The starting design is a 67-residue helical minibinder that sits against a loop of its target, an archaeal cysteine methyltransferase. Every structure and outcome here comes from computational prediction and assessment of the interface, not from measurement.

Target sequence: MSANKKQKVKEKVYFFLKKIPKGKVTTYKAIANACNISPRQVGKILSENPYYNVPCHRVVRSDGNVGGFTWEEKQNQKKKITLLKKEGVNIKGKKILNFKQVFLYP

Starting binder sequence: MSEKELNKYWQIIRALAKRGDSAKVKEYGKEFIRALMAQGVSEDELKDIAAHNFGKNAKLFRKILDQ

Predicted structure:
């Protein structure tokens, strides 16, 4: 994939994610399908997010697991869970209990 | 300041942090937070924005928010 195509895909991912409001989530799989890339590629793109206002913490696994992709500290996953709870997402351990109610397609 | 202009400013801060220019990160960071609040961003919203980033960018946002 050319550098120009790669950048366009990144912007598409960020565009979809900006539309996910507080209290809602989407999944790596849903974004991946919308952008014709793999869920792993979505994870990498999110880690490279250059924007202050793209809510990367609202992207979770399709099985309802919040997921962890902190490379440095376990605190980053715990912070993701804490923030989602503050936003009204019911979570027990690492699992979203009200997943069907809060999941949005991009 | 528009969302586009704020993101350009954020890119400058990220670049300064990558260079290790702590003095300019502090200076530009104060201005950036001031600009966000001038647009009506509340203290709670600033905390939410800090969470939009992962790893080093999350730590960077928290640092400029706390000063």
């Amino acid at each position: 994939m050319s550098a120009n195509k790669k950048q366009k895909v990144k912007e598409k991912v960020y565009f979809f994610l900006k539309k996910i409001p507080k209290g809602k989530v989407t999944t790596y799989k849903a974004i991946a399908n919308a952008c014709n890339i793999s869920p792993r590629q979505v994870g990498k793109i999110l880690s490279e997010n250059p924007y202050y206002n793209v809510p990367c913490h609202r992207v979770v696994r399709s099985d309802g697991n919040v997921g962890g992709f902190t490379w440095e500290e376990k605190q980053n996953q715990k912070k993701k869970i804490t923030l989602l709870k503050k936003e009204g997402v019911n979570i027990k351990g690492k699992k979203i209990l009200n997943f069907k109610q809060v999941f949005l397609y991009p | 300041m528009s969302e586009k202009e704020l993101n350009k400013y954020w890119q400058i801060i990220r670049a300064l942090a990558k260079r290790g220019d702590s003095a300019k990160v502090k200076e530009y960071g104060k201005e950036f937070i001031r600009a966000l609040m001038a647009q009506g961003v509340s203290e709670d919203e600033l905390k939410d924005i800090a969470a939009h980033n992962f790893g080093k960018n999350a730590k960077l946002f928290r640092k400029i928010l706390d000063q």

The binder's Leu6, Asn7, Trp10, Phe32, Leu36 and Ile49 gather around the target's Tyr52, while Gln11 and Arg14 rest against the target's Pro50. Binder His52 and Phe54 follow the target loop from Asn53 to His57. Salt bridges join binder Glu3, Asp48 and Lys59 to target Lys18, Lys22 and Glu73, respectively. All mutations are in the binder, and each candidate is compared with the working design, the best so far.

What does N53H do in the loop after the binder's third helix? Predicted affinity is lower. The asparagine only grazes target Asn49, Tyr51 and Tyr52, whereas the histidine hydrogen-bonds to the Tyr51 backbone. However, the pose shifts, and binder Gln11, Ala51 and His52 each give up a contact. These losses may outweigh the gains.

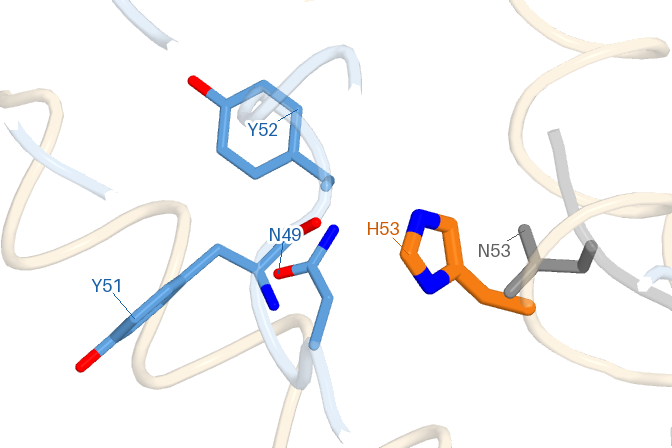
N53H near target Asn49, Tyr51 and Tyr52, with the old binder laid onto the new pose, the old side chain gray, the new one orange and target residues blue. These views use one predicted model apiece and draw its polar contacts as dashes; only those that persist from model to model count as bonds in the text.

How does Q11V fare in the first helix? It is predicted to weaken binding. Glutamine lies against target Pro50 and hydrogen-bonds to its backbone. Valine is shorter and has no polar tip, so it loses the bond and hardly reaches the proline.

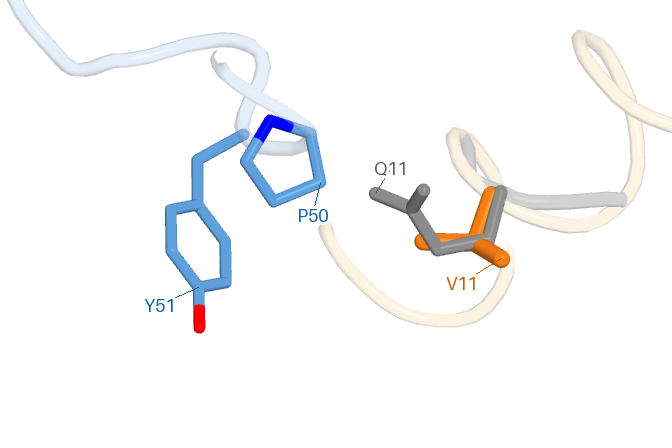
Q11V beside target Pro50 and Tyr51.

What happens when N7E, I49V and H52L come together? The candidate is a poorer predicted binder. Glu7 still touches target Tyr51 and Tyr52 but lacks the asparagine's hydrogen bonds to the Tyr52 backbone and Asn53. The smaller Val49 draws away from target Tyr52. Leu52 keeps target Pro55 and adds His57, but releases Asn53 and Val54. Any of the three could be responsible.

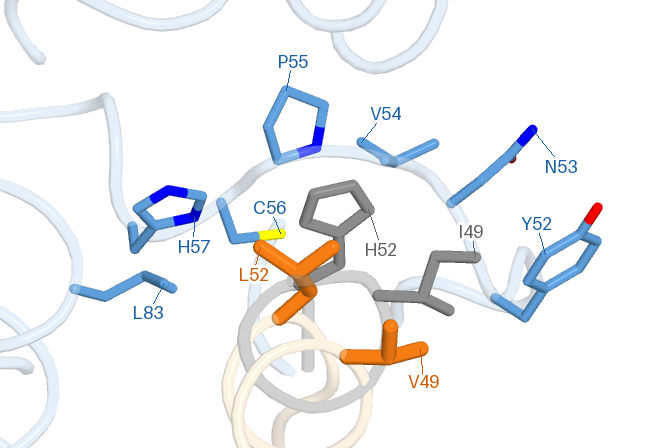
H52L and I49V with target residues Tyr52 to His57 and Leu83.

How does the combination of Q11N, I49R and K56M turn out? Predicted affinity is far lower, and the model cannot place the binder with confidence. Position 11 is shortened where it meets target Pro50, and a charged arginine replaces the isoleucine against target Tyr52. Binder Lys56 has no lasting contact to lose. Charge in a hydrophobic cluster is a plausible cause, though it is not tested alone.

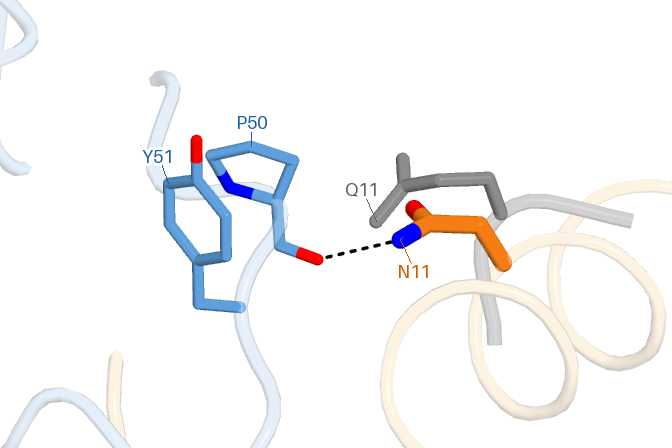
Q11N beside target Pro50 and Tyr51.

What about A51T, H52Y and N53H, where the third helix ends? This candidate comes out ahead in the prediction and becomes the working design. Thr51 keeps the alanine's contact with target Leu83 and adds Lys79. The binder's new Tyr52 retains target Asn53, Val54 and Pro55, and its larger ring also reaches His57 and Leu83. His53 now leans on target Tyr52 and hydrogen-bonds to its backbone, although binder Gln11 loses its bond to Pro50. Since N53H alone is disfavored, the gain probably depends on one or both neighbors.

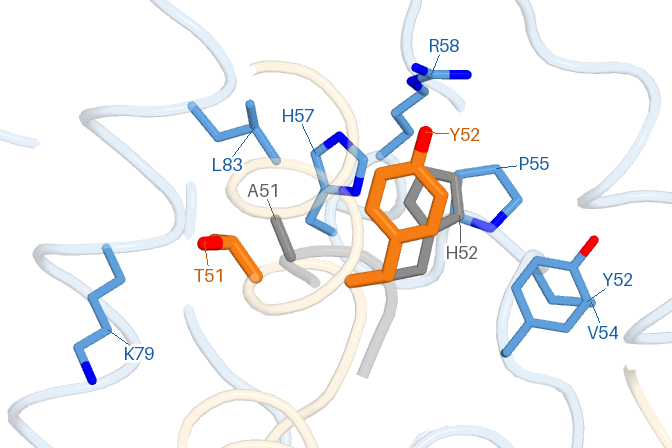
H52Y and A51T with target Tyr52, Val54, Pro55, His57, Arg58, Lys79 and Leu83.

Where do Q11N, L36K and D48N take this design? They are predicted to weaken binding greatly, leaving no reliable pose. Binder Gln11 makes only glancing contact at this stage, but Leu36 presses against target Tyr52, and Asp48 touches target Leu83 and forms a salt bridge with Lys86. Lysine brings charge into the hydrophobic cluster, while asparagine removes the charge needed for the bridge. Their separate effects are unknown.

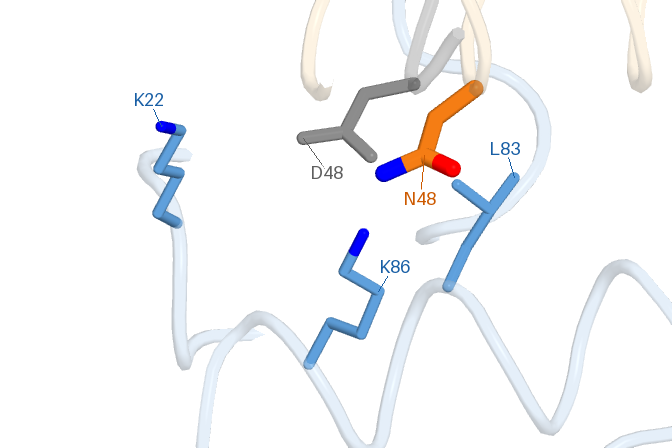
D48N with target Lys22, Leu83 and Lys86.

What follows from L6Q, F32D and Y52K? The calculation strongly disfavors them and finds no dependable placement. Binder Leu6 and Phe32 help enclose target Tyr52, while the binder's own Tyr52 spans the target loop and Leu83. All three become polar or charged, which likely removes much of the surface that benefits from being buried.

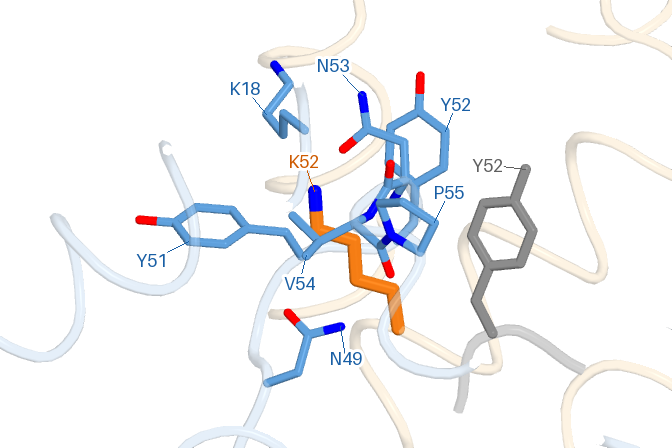
Y52K, with the variant laid onto the earlier design's pose, near target Lys18 and Asn49 to Pro55.

How do E3D, N7E and F32S compare? The candidate falls far behind in the prediction, with its position on the target uncertain. Aspartate shortens the side chain that reaches target Lys18 and Asn53. Glutamate replaces the amide that bonds to the target's Tyr52 backbone and Asn53, and serine removes a ring from beside target Tyr52. With several supports altered at once, no single cause can be assigned.

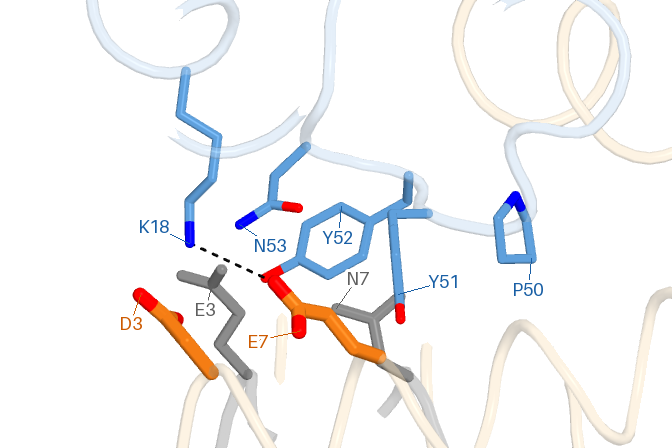
N7E and E3D with target Lys18 and Pro50 to Asn53.

What is the effect of S22E in the second helix? Predicted affinity is lower. Neither serine nor glutamate has a persistent contact with the target, so the contacts do not explain this result.

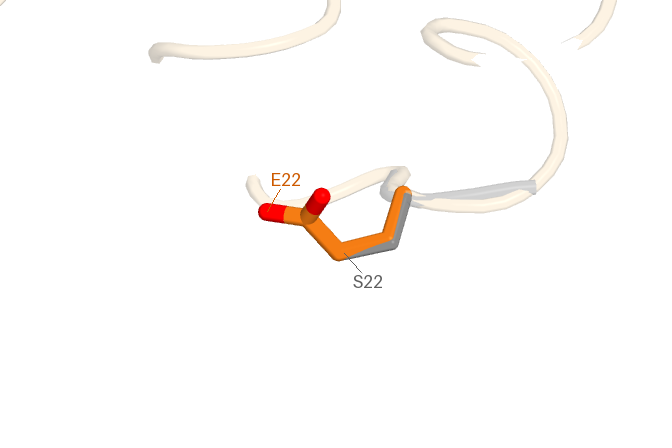
S22E, with the old binder laid onto the new pose and no target residue close enough to draw.

What does H53Y do in the binder's loop? It makes a much poorer predicted binder. Histidine rests on target Tyr52 and bonds to its backbone, while tyrosine bonds to the target's Cys56 backbone instead. The pose moves, binder Ile49 leaves target Tyr52, and binder Tyr52 loses target Asn53 and Val54. The larger ring seems not to fit the existing arrangement.

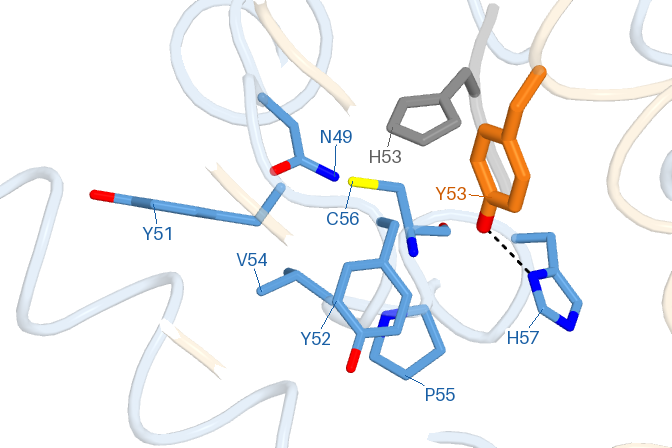
H53Y, with the old binder laid onto the new pose, near target Asn49, Tyr51, Tyr52 and Val54 to His57.

How does R14L fare in the first helix? It is predicted to strengthen binding and is carried forward. Both side chains lie against target Pro50, but leucine may suit that nonpolar ring better than a flexible, charged arginine does. Binder Gln11 regains its hydrogen bond to the Pro50 backbone, and binder Phe54 meets target Ser47, although His53 loses its bond to the target's Tyr52 backbone.

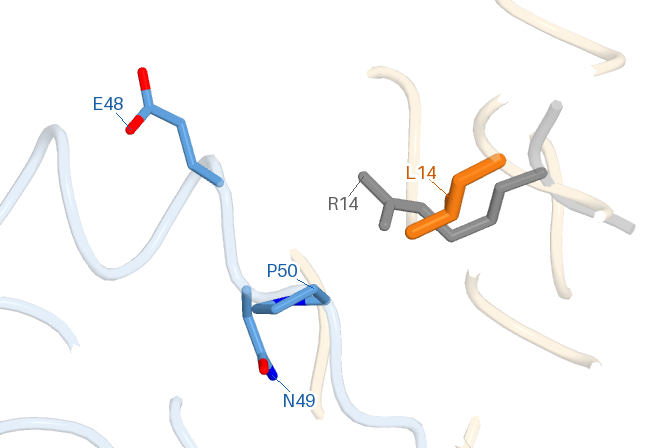
R14L beside target Glu48, Asn49 and Pro50.

What happens if Y52H restores the binder's original histidine? The candidate comes out behind in the prediction. Histidine keeps target Val54, Pro55 and His57 and adds a hydrogen bond to the target's Tyr52 backbone, but it loses Asn53 and Leu83. Binder Gln11 also loses its bond to Pro50. This reversal isolates the binder's tyrosine as helpful in this setting, probably because it covers both the loop and the nearby helix.

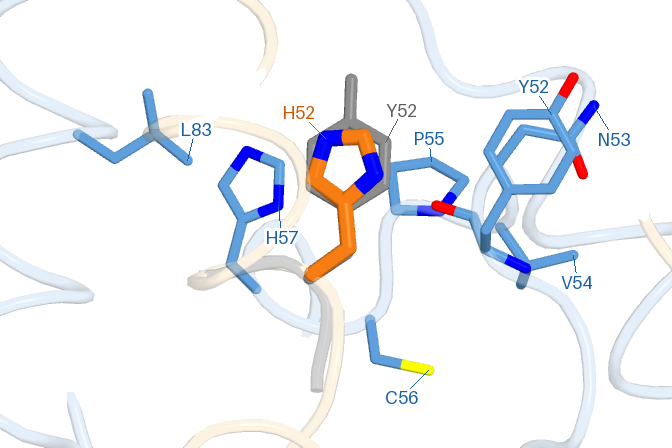
Y52H with target residues Tyr52 to His57 and Leu83.

What comes of I12K, also in the first helix? The calculation favors it, and it joins the working design. Neither isoleucine nor lysine holds a steady contact with the target. Elsewhere, binder His53 gains hydrogen bonds to target Asn49 and the Tyr52 backbone. The benefit may be indirect, but the contacts do not show how it arises.

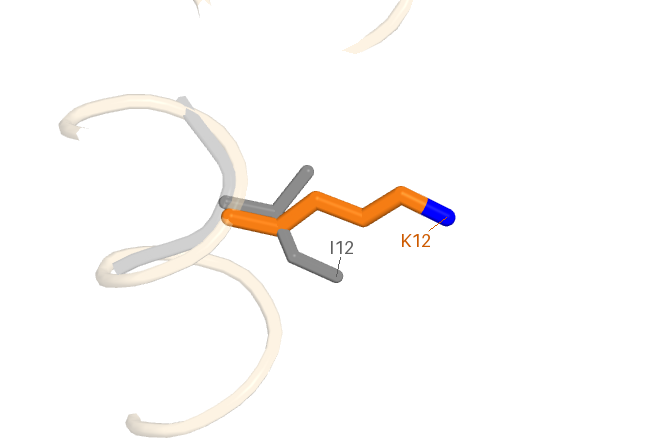
I12K, with no target residue close enough to draw.

How do F54Y, G55F and F61H work together? Predicted affinity is much lower. Binder Phe54 nestles among target Leu46, Cys56, His57 and Glu73, whereas tyrosine leaves that site for Lys79. Phe55 reaches target Trp71, Asn76 and Lys80, well beyond the glycine's light contacts, and His61 loses the phenylalanine's faint touch on target Tyr52. Binder Tyr52 also loses target Asn53 and its backbone bond to Cys56. The added bulk may rearrange the binder's loop, though the mutations cannot be judged separately.

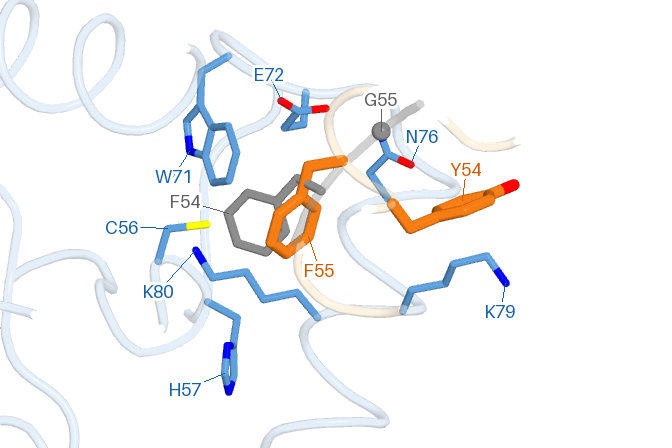
F54Y and G55F, with the old binder laid onto the new pose, near target Cys56, His57, Trp71, Glu72, Asn76, Lys79 and Lys80.

What does N7G do by itself? It is predicted to weaken binding sharply. Asparagine fits against target Tyr51 and Tyr52 while hydrogen-bonding to the Tyr52 backbone and Asn53. Glycine has no side chain for either job and only brushes target Pro50 and Tyr51. The pose shifts, and binder Trp10 trades both target tyrosines for Pro50, suggesting that Asn7 helps position the first helix.

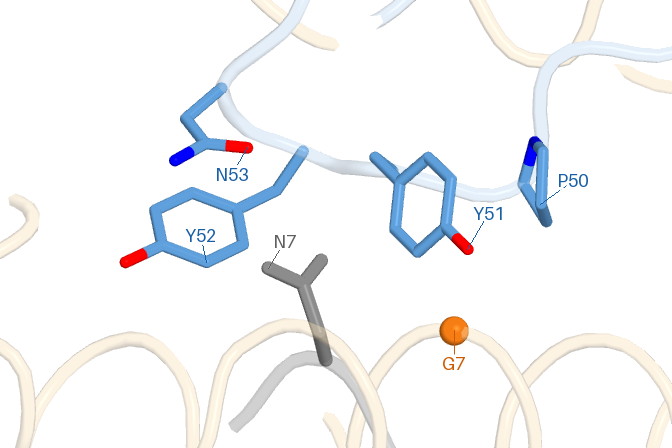
N7G with target Pro50, Tyr51, Tyr52 and Asn53.

And N7D, at the same position? This too is a far poorer predicted binder. Aspartate keeps contact with target Tyr51, but loses Tyr52 and both hydrogen bonds, and binder Trp10 comes off target Tyr51. Aspartate has nearly the shape of asparagine, but it is charged and cannot donate a hydrogen bond from its side chain. Glutamate and glycine also lose these bonds, so the neutral amide appears to matter.

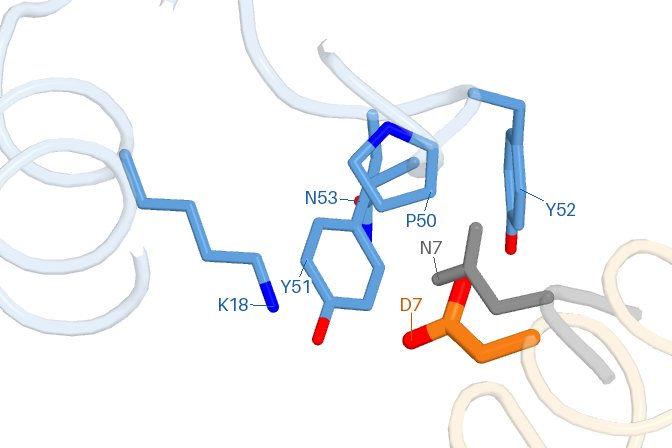
N7D with target Lys18 and Pro50 to Asn53.

How does D44S turn out in the third helix? It is disfavored by the calculation. Aspartate sits at the fringe of contact with target Lys86, and serine forms a hydrogen bond to it, while binder Phe54 loses target Glu73. A negative charge near the lysine may be worth more than the new bond, but the contacts leave this unsettled.

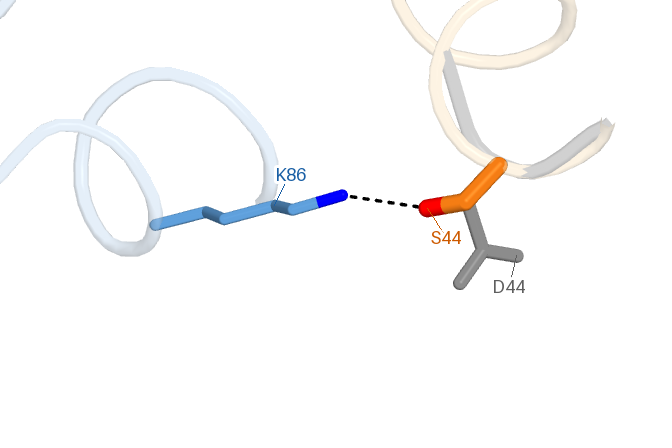
D44S beside target Lys86.

What results from D48S, Y52F and H53F? The candidate lands well behind in the prediction. Ser48 loses the salt bridge to target Lys86 and scarcely meets Leu83. Phe52 keeps target His57 and Leu83 but slides from Asn53, Val54 and Pro55 toward Cys56 and Phe69. Phe53 cannot make the histidine's side-chain hydrogen bonds. In the shifted pose, binder Phe54 also leaves target Leu46, Cys56 and His57. The lost polar groups may help hold the binder in register, though no one mutation can be blamed.

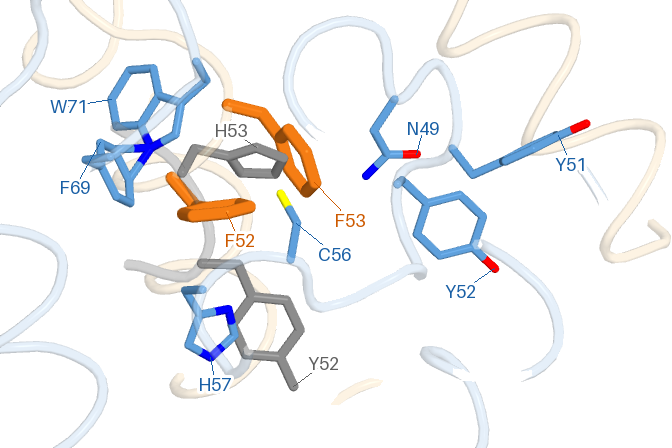
Y52F and H53F, with the old binder laid onto the new pose, near target Asn49, Tyr51, Tyr52, Cys56, His57, Phe69 and Trp71.

The best design overall carries I12K, R14L, A51T, H52Y and N53H. Its predicted affinity is far higher than that of the starting design, and its interface is modelled with confidence.

Final binder sequence: MSEKELNKYWQKILALAKRGDSAKVKEYGKEFIRALMAQGVSEDELKDIATYHFGKNAKLFRKILDQ

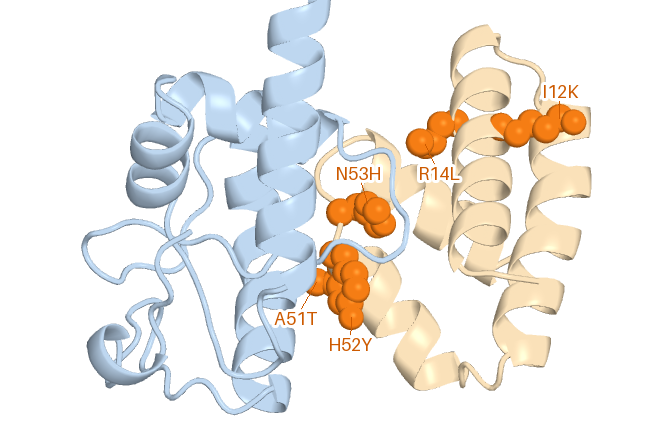
The final complex, with the target pale blue, the binder pale orange and the side chains that differ from the start as orange spheres.

The predictions favor a binder that encloses target Tyr52 in hydrophobic side chains and hydrogen-bonds to the loop around it. Binder Leu6, Trp10, Phe32, Leu36 and Ile49 supply the enclosure, and Asn7 supplies a neutral amide for the target's Tyr52 backbone and Asn53. At target Pro50, glutamine is preferred to valine at binder position 11, and leucine to arginine at 14. Lysine is favored at 12, for no clear structural reason.

Farther along, the predictions favor tyrosine at binder position 52, spanning the target loop and Leu83, together with Thr51 against target Lys79 and Leu83 and a hydrogen-bonding His53. Binder Phe54 occupies the site by target Leu46, Cys56 and His57. At the edges, acidic binder residues face target lysines, with Glu3 at Lys18 and Asp48 and Asp44 near Lys86.

The calculations argue against glycine or an acid at binder position 7 and a larger ring at 53. They also disfavor polar or charged replacements in the hydrophobic cluster and extra bulk at 54 and 55, though those are tested only in combinations. A new hydrogen bond is not enough by itself, since several candidates gain one, lose established contacts and end with lower predicted affinity.